Designing an antibody Fv against the rice protein Os08g0218700

The target is the uncharacterized protein Os08g0218700/LOC_Os08g12160 from Oryza sativa subsp. japonica: AKEEKPVVVLPPAAAPGEAPSADAAAFVRSCCDTALQADRDGSSFCYYHLLPYAAFFEGNQVKVAEVAATILSTNLWVYVDQLRKVQGGAGKGDPNLNACVDDFSVAAGENITREALQSLGRLAAAGNGKRSKEDLENAQKWIKGVEKPYNGGIGKASGCEIGYLFTYSDDLPAQKTLGYTFDTASSLINHIKL

The starting binder is an antibody Fv with these heavy and light chains: VH: EVQLVQSGAEVKKPGASVKVSCKASGYTFTSYYIHWVRQAPGQGLEWIGWINPSGGSTYYNEKFQGRATLTADTSTSTAYLELSSLRSEDTAVYYCARHRYGFYWYFDLWGQGTLVTVSS VL: DIVMTQSPDSLAVSLGERATINCKSSQSVLYSEYNKNYLAWYQQKPGQPPKLLIYWASTRESGVPDRFSGSGSGTDFTLTISSLQAEDVAVYYCQQYYSYPTFGQGTKVEIK

Predicted starting complex, target first:
């Protein structure tokens, strides 16, 4: 049997109309601005999409990264499903799409994703000064793996050329947000303090 | 300094070919697609296509398919547009441009432009 | 292809007055899940390459004066110059990047 899908558990988001405290909102803004520095649009995406979880973070930068990584994992898994649907339909026989399905399926792989999310969970629980370097490296290794199909057609001989996927834009709605979710998770993970 | 610097103006006869260069500096050349856009005198902007400098994959606007060839030389950080079977309607300024990253193809960096004149 | 249509083709505005340029796309360029419009605006002065002014319909590029603002959503977009300056004489283009890039035909802005 194929690998099981990752178990994705997000904390409860704020109800519609519930505003986070000023301090909780400011913390999210600070994490996003720090991690995505000169990328004003990326920082805005980070803030608006993580703000619903602001009460969960409790001043813990790693919880912010953990939620961002969970959203990325969900987005990757949904994207692979969309790619496979196109592969069976409008994109049948397209060698680039076949390579993209293969490459993104590896990036969405259950074992590496579970390992990364577990490492982030341990980093979040440990508190400042007690965080494992190995756990951070595991999460960073996962992000580099996700990078391959996203940037891999640019810098590696992966086979997937993401620029050709614009042909299927209407059938791949998750593609429109994948870049944002990758950049948010990657930047937040890489700014975790041990 | 981050920039794209293009080759100089060209004068060509109908039926000839032209090759325009675009040298990148100040950033990692292989991390961004290079797009080509042209502008006929007094007219708007027309997107020609893109090249991925890493590996050389290309995509062309169907209007230019079969006449345009995009290439890149990673050792010199230079992209090239070759346009064949030139017609007077191909008289234009040709620009190279870089997008920001990924799937967000708005162009924050442009070459200075290369005028190609096609006349009998 | 997504066709981008600008109006007017040219516009004469007195110094210090408001200039308004409209851009309409043949289909929506809004990704509604994240409320992001895949639309950019460029300024092009004679003899120069286009210069990015606005992206995501309303986000001002670094170094662009506050008098430039973008608005709209879906298929209808507006670039506004709140108080026209002499250096704002140019041709302005909208561009979508929801799919392979396409540009509007341009709007020439002149001093009245």
């Amino acid at each position: 049997a194929k690998e099981e899908k990752p178990v994705v558990v997000l904390p409860p988001a704020a109800a519609p109309g519930e505003a986070p405290s000023a301090d909780a909102a400011a913390f999210v803004r600070s994490c996003c601005d720090t991690a995505l520095q000169a990328d004003r649009d990326g920082s805005s995406f980070c803030y608006y999409h993580l703000l619903p979880y602001a009460a969960f973070f409790e001043g813990n930068q790693v919880k912010v990264a953990e939620v961002a990584a969970t959203i990325l994992s969900t987005n990757l898994w949904v994207y692979v499903d969309q790619l496979r649907k196109v592969q069976g339909g409008a994109g049948k026989g397209d060698p680039n799409l076949n390579a993209c399905v293969d490459d993104f399926s590896v990036a969405a792989g259950e074992n590496i994703t579970r390992e990364a999310l577990q490492s982030l969970g341990r980093l979040a629980a440990a508190g400042n000064g007690k965080r494992s370097k190995e756990d951070l490296e595991n999460a960073q290794k996962w992000i580099k793996g996700v990078e391959k199909p996203y940037n891999g057609g640019i810098g590696k001989a992966s086979g997937c050329e993401i620029g050709y996927l614009f042909t299927y834009s209407d059938d791949l709605p998750a593609q429109k947000t994948l870049g944002y979710t990758f950049d948010t998770a990657s930047s937040l993970i890489n700014h975790i303090k041990l | 300094e981050v920039q794209l610097v293009q080759s100089g103006a060209e004068v060509k006869k109908p039926g000839a070919s032209v090759k325009v260069s675009c040298k990148a500096s100040g950033y990692t050349f292989t991390s961004y697609y290079i797009h080509w856009v042209r502008q006929a005198p007094g007219q708007g902007l027309e997107w020609i296509g893109w090249i991925n400098p890493s590996g050389g994959s290309t995509y062309y606007n169907e209007k230019f398919q079969g006449r345009a060839t995009l290439t890149a030389d990673t050792s010199t950080s230079t992209a090239y547009l070759e346009l064949s079977s030139l017609r007077s309607e191909d008289t234009a300024v040709y620009y190279c441009a870089r997008h920001r990253y990924g799937f967000y193809w708005y162009f924050d960096l442009w070459g200075q432009g290369t005028l190609v004149t096609v006349s009998s | 292809d997504i066709v981008m249509t600008q109006s007017p083709d040219s516009l004469a505005v007195s110094l210090g007055e408001r200039a308004t340029i409209n851009c309409k796309s043949s289909q929506s360029v809004l990704y509604s899940e994240y409320n992001k419009n895949y639309l950019a605006w460029y300024q092009q002065k004679p003899g120069q390459p286009p210069k990015l002014l606005i992206y995501w319909a309303s986000t001002r590029e670094s170094g662009v004066p506050d008098r430039f603002s973008g608005s709209g959503s879906g298929t209808d977009f507006t670039l506004t110059i709140s108080s026209l300056q002499a250096e704002d004489v140019a041709v302005y283009y909208c561009q979508q990047y929801y799919s392979y890039p396409t540009f509007g035909q341009g709007t020439k802005v002149e001093i009245k």

The site is mostly helical. It includes target Asp41, Phe45 and His49, a stretch from Ile162 to Asp183, and loop residues from Tyr150 to Glu161. Binder residues are marked heavy-chain or light-chain, and all others belong to the target. Numbering runs sequentially along each chain, not by an antibody scheme. Every structure and outcome here is a computed prediction, with nothing measured at the bench. Each round mutates the parent sequence, meaning the best design so far.

What happens with heavy-chain S54N and light-chain S99K? The heavy-chain serine rests on Ile154 and hydrogen-bonds to the Gly155 backbone, while the light-chain serine only grazes Phe166. The modelled interface improves, and both mutations enter the parent sequence. The asparagine keeps the Gly155 bond and the lysine forms a salt bridge with Asp170, although heavy-chain Tyr101 loses Asp183. The new charge pair is a plausible cause, but this round cannot separate the mutations.

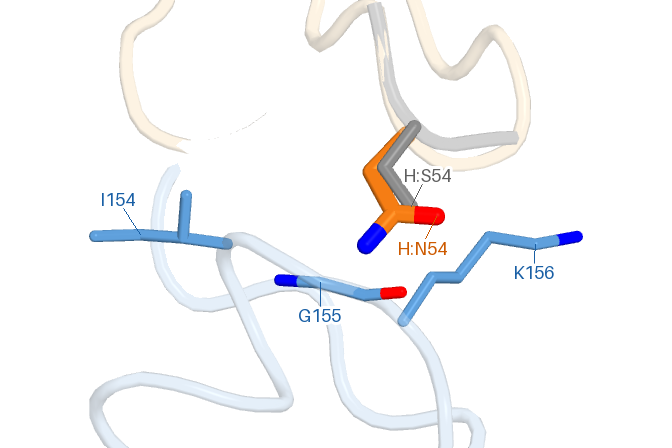
Heavy-chain S54N near Ile154, Gly155 and Lys156, with the old side chain gray, the new one orange and target residues blue. Dashes in these pictures mark polar contacts in a single prediction; the text follows the consensus of the predictions, so the two can differ.

How does heavy-chain S31D/G102I fare, where the serine just brushes Ile154 and the glycine Tyr150? The modelled interface holds level, so the parent sequence stays. Both new side chains lie against Ile154, and the isoleucine also reaches Ile162. Losses elsewhere may cancel the gain: heavy-chain Phe103 leaves Phe166, and light-chain Lys36 loses its salt bridge with Asp41.

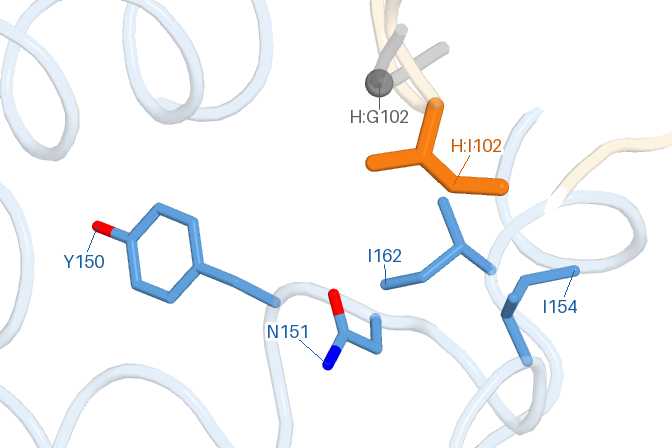
Heavy-chain G102I with target Tyr150, Asn151, Ile154 and Ile162.

Heavy-chain Asn54 bonds to the Gly155 backbone, so what follows from reverting it alone with N54S? The modelled interface deteriorates slightly, and the asparagine is kept. The serine contacts Gly153 and bonds to that backbone instead. The longer amide may suit this loop a little better.

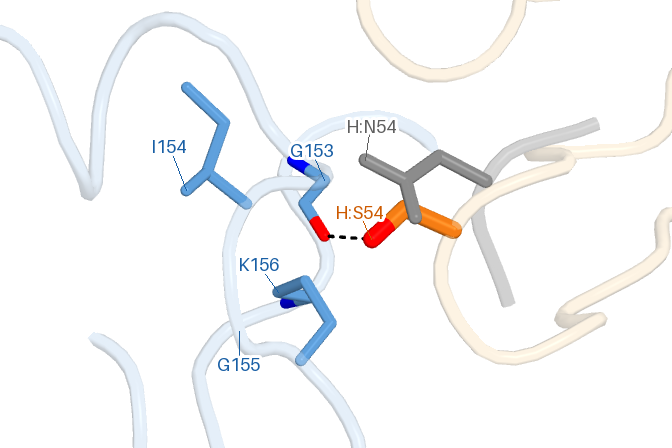
Heavy-chain N54S beside the target loop from Gly153 to Lys156.

What does heavy-chain G55S do to a position that only skims Lys156? It leaves the modelled interface about the same and is not retained. The new hydroxyl hydrogen-bonds to Glu161. That carboxylate already has binder partners, so another donor may add little.

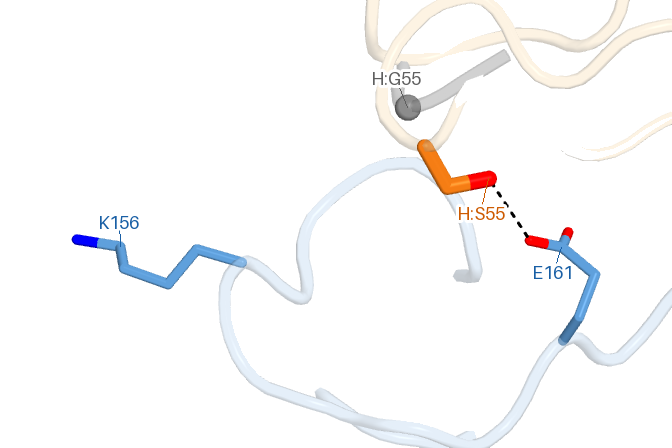
Heavy-chain G55S with target Lys156 and Glu161.

What about heavy-chain S57N/G102I, with the serine lying against Glu161 and Tyr164 and the glycine faintly touching Tyr150? There is no appreciable change, and the parent sequence stands. The asparagine adds a hydrogen bond to Glu161, and the isoleucine meets Ile154 and Ile162. As in the earlier round with G102I, heavy-chain Phe103 loses Phe166 and light-chain Lys36 loses Asp41, which suggests a trade of contacts.

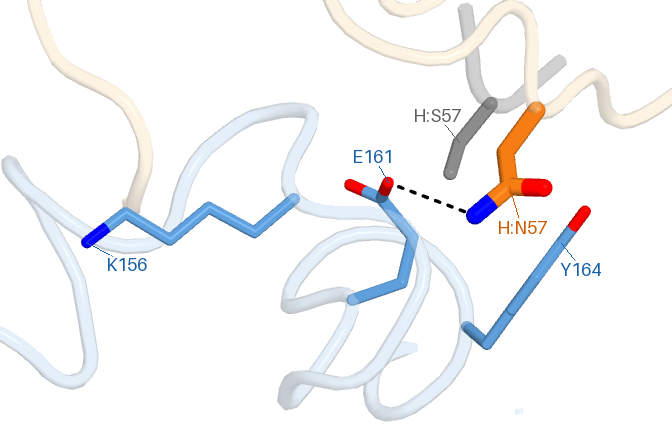
Heavy-chain S57N with target Lys156, Glu161 and Tyr164.

How does the design respond to heavy-chain S57N/Y101H/L109S? The serine sits against Glu161 and Tyr164, the tyrosine hydrogen-bonds to Asn151, and the leucine has no lasting target contact. Here the modelled interface improves, and all three are carried forward. The asparagine bonds to Glu161, the histidine scarcely reaches Asp183, and the new serine stays off the target. Heavy-chain Tyr104 also gains contact with Lys176. An amide donor suits a carboxylate, but S57N brought no net gain alongside G102I, and no single mutation can take the credit.

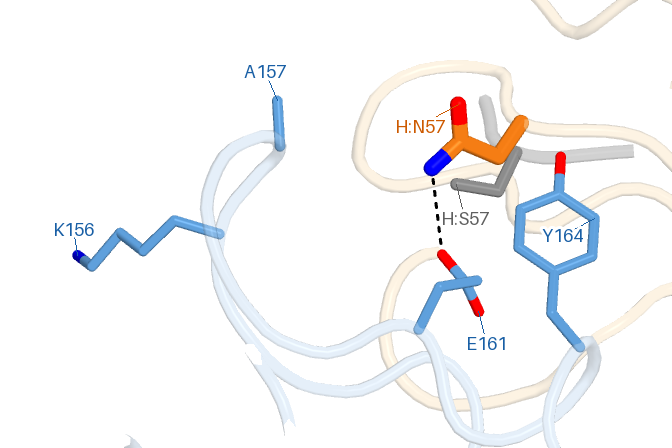
Heavy-chain S57N among target Lys156, Ala157, Glu161 and Tyr164.

What comes of heavy-chain S31D/N52H with light-chain Y34W? The serine now lacks a steady partner, the asparagine bonds to Glu161, and the tyrosine covers Phe45, His49 and Thr177. The modelled interface is essentially unchanged, and none is kept. The aspartate grazes Ile154, the histidine retains Glu161 while bonding to the Gly153 and Ile154 backbones, and the tryptophan extends to Tyr48 and Tyr180. Light-chain Lys36 and Trp56 lose their polar links to Asp41, possibly offsetting these additions.

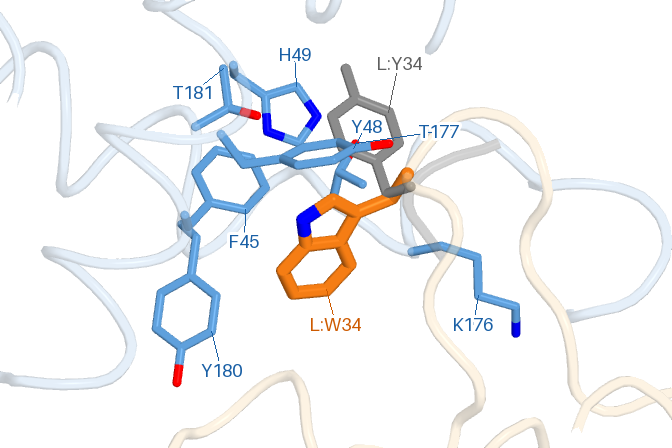
Light-chain Y34W with target Phe45, Tyr48, His49, Thr177 and Tyr180.

And how do heavy-chain S31D and light-chain Y34W do as a pair, replacing the same idle serine and the tyrosine on Phe45, His49 and Thr177? The modelled interface neither improves nor deteriorates, leaving the parent sequence in place. The aspartate again skims Ile154, and the larger ring adds Tyr180. Tyrosine apparently covers this patch well enough.

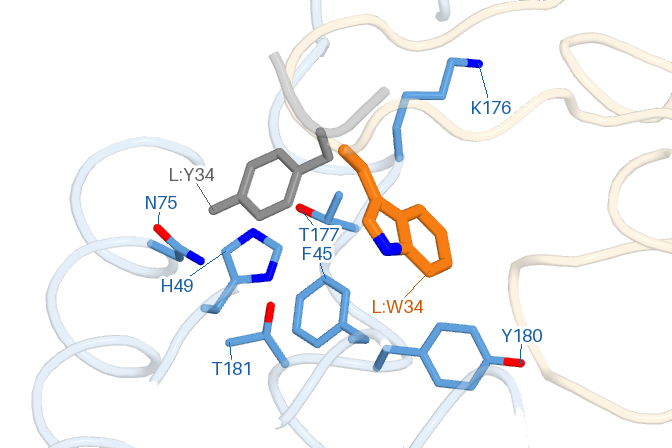
Light-chain Y34W with target Phe45, His49, Thr177 and Tyr180.

What is the effect of heavy-chain G55S/G102I with light-chain Q27K? Heavy-chain Gly55 has no stable contact, heavy-chain Gly102 brushes Ile162 and Phe166, and the glutamine just reaches Asp170. The modelled interface improves slightly, making this the parent sequence. The serine bonds to Glu161, the isoleucine settles against Tyr150 and Ile162, and the lysine finds no regular partner. This time the isoleucine's hydrophobic packing comes without the earlier losses, which may help, though the individual contributions remain unresolved.

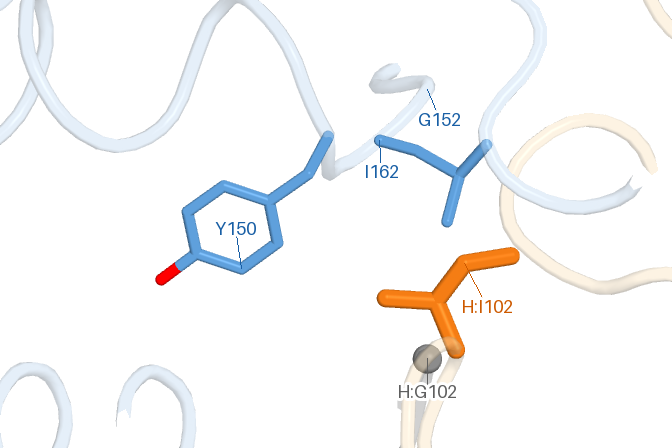
Heavy-chain G102I with target Tyr150, Gly152 and Ile162.

Where does heavy-chain S31D/R100S/I102L lead? The serine lightly touches Asn151, Gly152 and Ile154, the arginine holds nothing steadily, and the isoleucine rests on Tyr150 and Ile162. The modelled interface stays level, and the set is dropped. The aspartate only skirts the loop, the new serine makes no lasting contact, and leucine keeps both of isoleucine's partners, as might be expected of a similar hydrophobe.

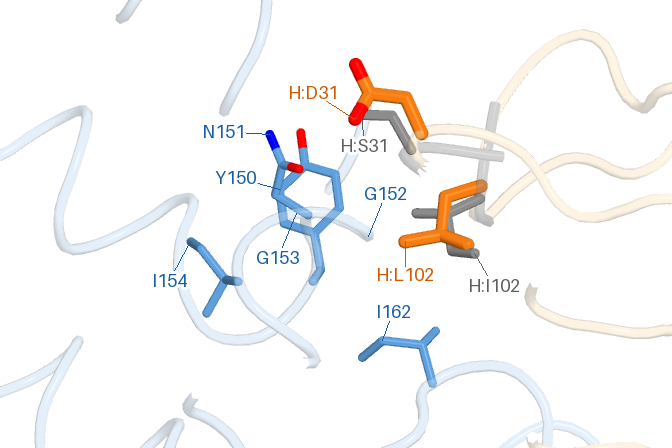
Heavy-chain I102L and S31D with target Tyr150, Asn151, Gly153 and Ile162.

What if heavy-chain R100S/I102L comes with light-chain K99S? The arginine is unengaged, the isoleucine lies on Tyr150 and Ile162, and the lysine pairs with Asp170. The modelled interface deteriorates, so the parent sequence is retained. Leucine preserves the packing, but light-chain Ser99 merely grazes Phe166 and Ser169. The lost salt bridge is the likely cause, since both heavy-chain mutations were tolerated in the previous round.

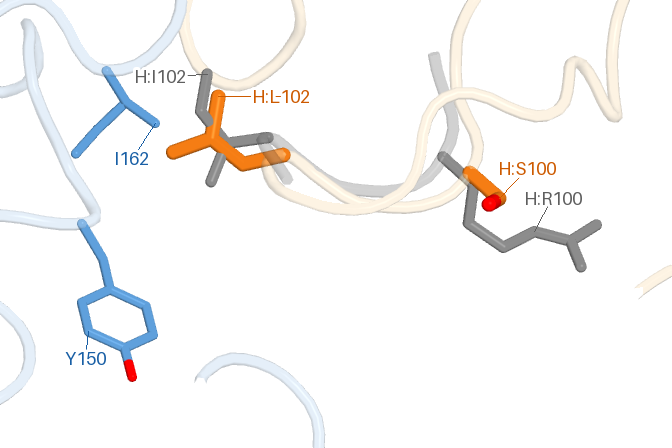
Heavy-chain R100S/I102L with target Tyr150 and Ile162.

How does heavy-chain R100S/I102L behave alone, replacing the unengaged arginine and the isoleucine on Tyr150 and Ile162? The result is about equal to the parent sequence, which stays. The serine has no steady contact, while leucine keeps both partners and adds Asn151. This isolates light-chain K99S as the damaging mutation in the preceding round and supports a role for the Asp170 salt bridge.

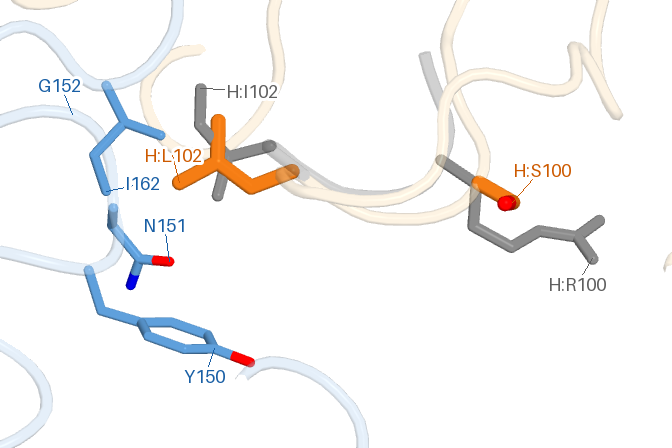
Heavy-chain R100S/I102L with target Tyr150, Asn151, Gly152 and Ile162.

What does heavy-chain S31D/R100S/S109Y bring, when the first position only brushes Asn151, Gly152 and Ile154 and the others have no regular contact? The modelled interface is much as before, and nothing is adopted. The aspartate grazes Asn151, and the other new residues remain unengaged. These positions seem too peripheral for the swaps to matter.

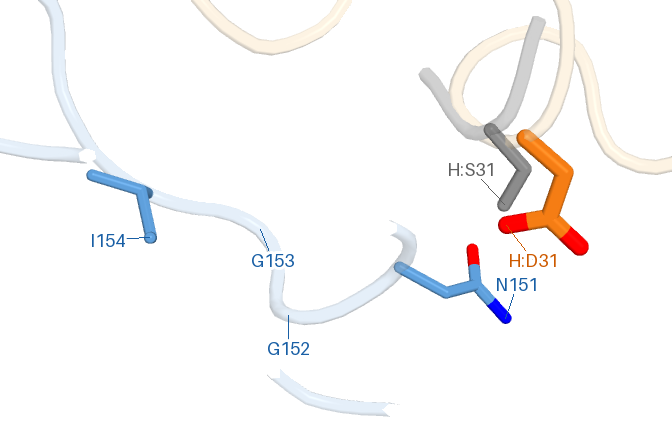
Heavy-chain S31D beside the target loop from Asn151 to Ile154.

What results from heavy-chain R100S/I102L with light-chain E33Y? Of the old residues, only the isoleucine steadily touches the target, at Tyr150 and Ile162. The modelled interface deteriorates slightly, and the parent sequence stands. Leucine keeps those contacts, while neither serine nor tyrosine gains any. Because the heavy-chain pair was neutral alone, E33Y appears responsible, though its contacts do not explain why.

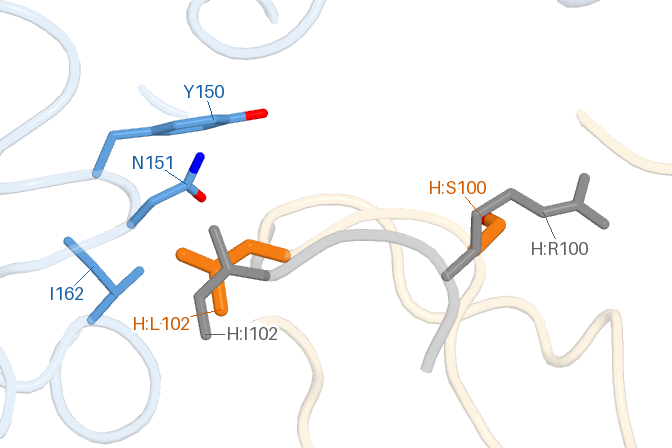
Heavy-chain R100S/I102L with target Tyr150, Asn151 and Ile162.

The best design overall carries heavy-chain S54N/G55S/S57N/Y101H/G102I/L109S and light-chain Q27K/S99K: VH: EVQLVQSGAEVKKPGASVKVSCKASGYTFTSYYIHWVRQAPGQGLEWIGWINPNSGNTYYNEKFQGRATLTADTSTSTAYLELSSLRSEDTAVYYCARHRHIFYWYFDSWGQGTLVTVSS VL: DIVMTQSPDSLAVSLGERATINCKSSKSVLYSEYNKNYLAWYQQKPGQPPKLLIYWASTRESGVPDRFSGSGSGTDFTLTISSLQAEDVAVYYCQQYYKYPTFGQGTKVEIK

Its modelled interface improves greatly on that of the starting design and is predicted with confidence.

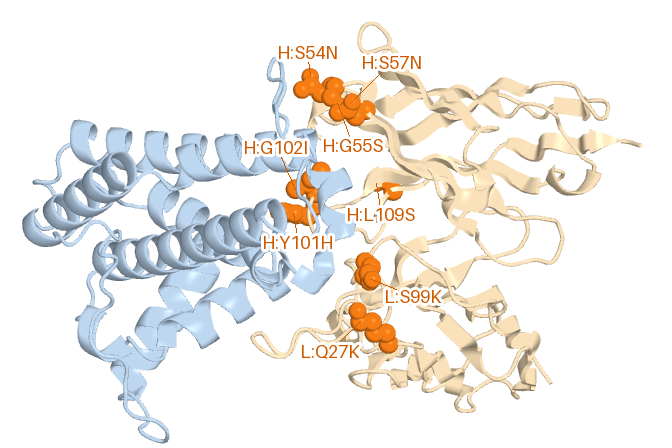
The whole final complex, with the target pale blue, the binder pale orange and side chains that differ from the start as orange spheres.

For this target, the predictions favor a broad aromatic surface with well-placed polar partners. Heavy-chain Trp50, Tyr59, Phe103, Tyr104 and Trp105 cover the region around Tyr164, Phe166, Ile162 and Tyr180. Light-chain Tyr31, Tyr38 and Tyr98 gather around Lys176, and light-chain Tyr34 covers Phe45 and His49. Of these aromatics, only the last is tested by mutation. Glu161 takes hydrogen bonds from heavy-chain Tyr33, Asn52, Ser55 and Asn57, while Asp41 pairs with light-chain Lys36, Trp56 and Thr59.

The clearest predicted preference is for lysine at light-chain position 99, opposite Asp170. Asparagine has a slight edge over serine at heavy-chain position 54, beside the loop backbone, and either isoleucine or leucine at heavy-chain position 102 fits against Tyr150 and Ile162. The predictions argue against giving up the Asp170 salt bridge and, more mildly, against tyrosine in place of light-chain Glu33. They show no benefit from aspartate at heavy-chain position 31 or tryptophan at light-chain position 34, nor from extra contacts that come at the expense of the light-chain links to Asp41.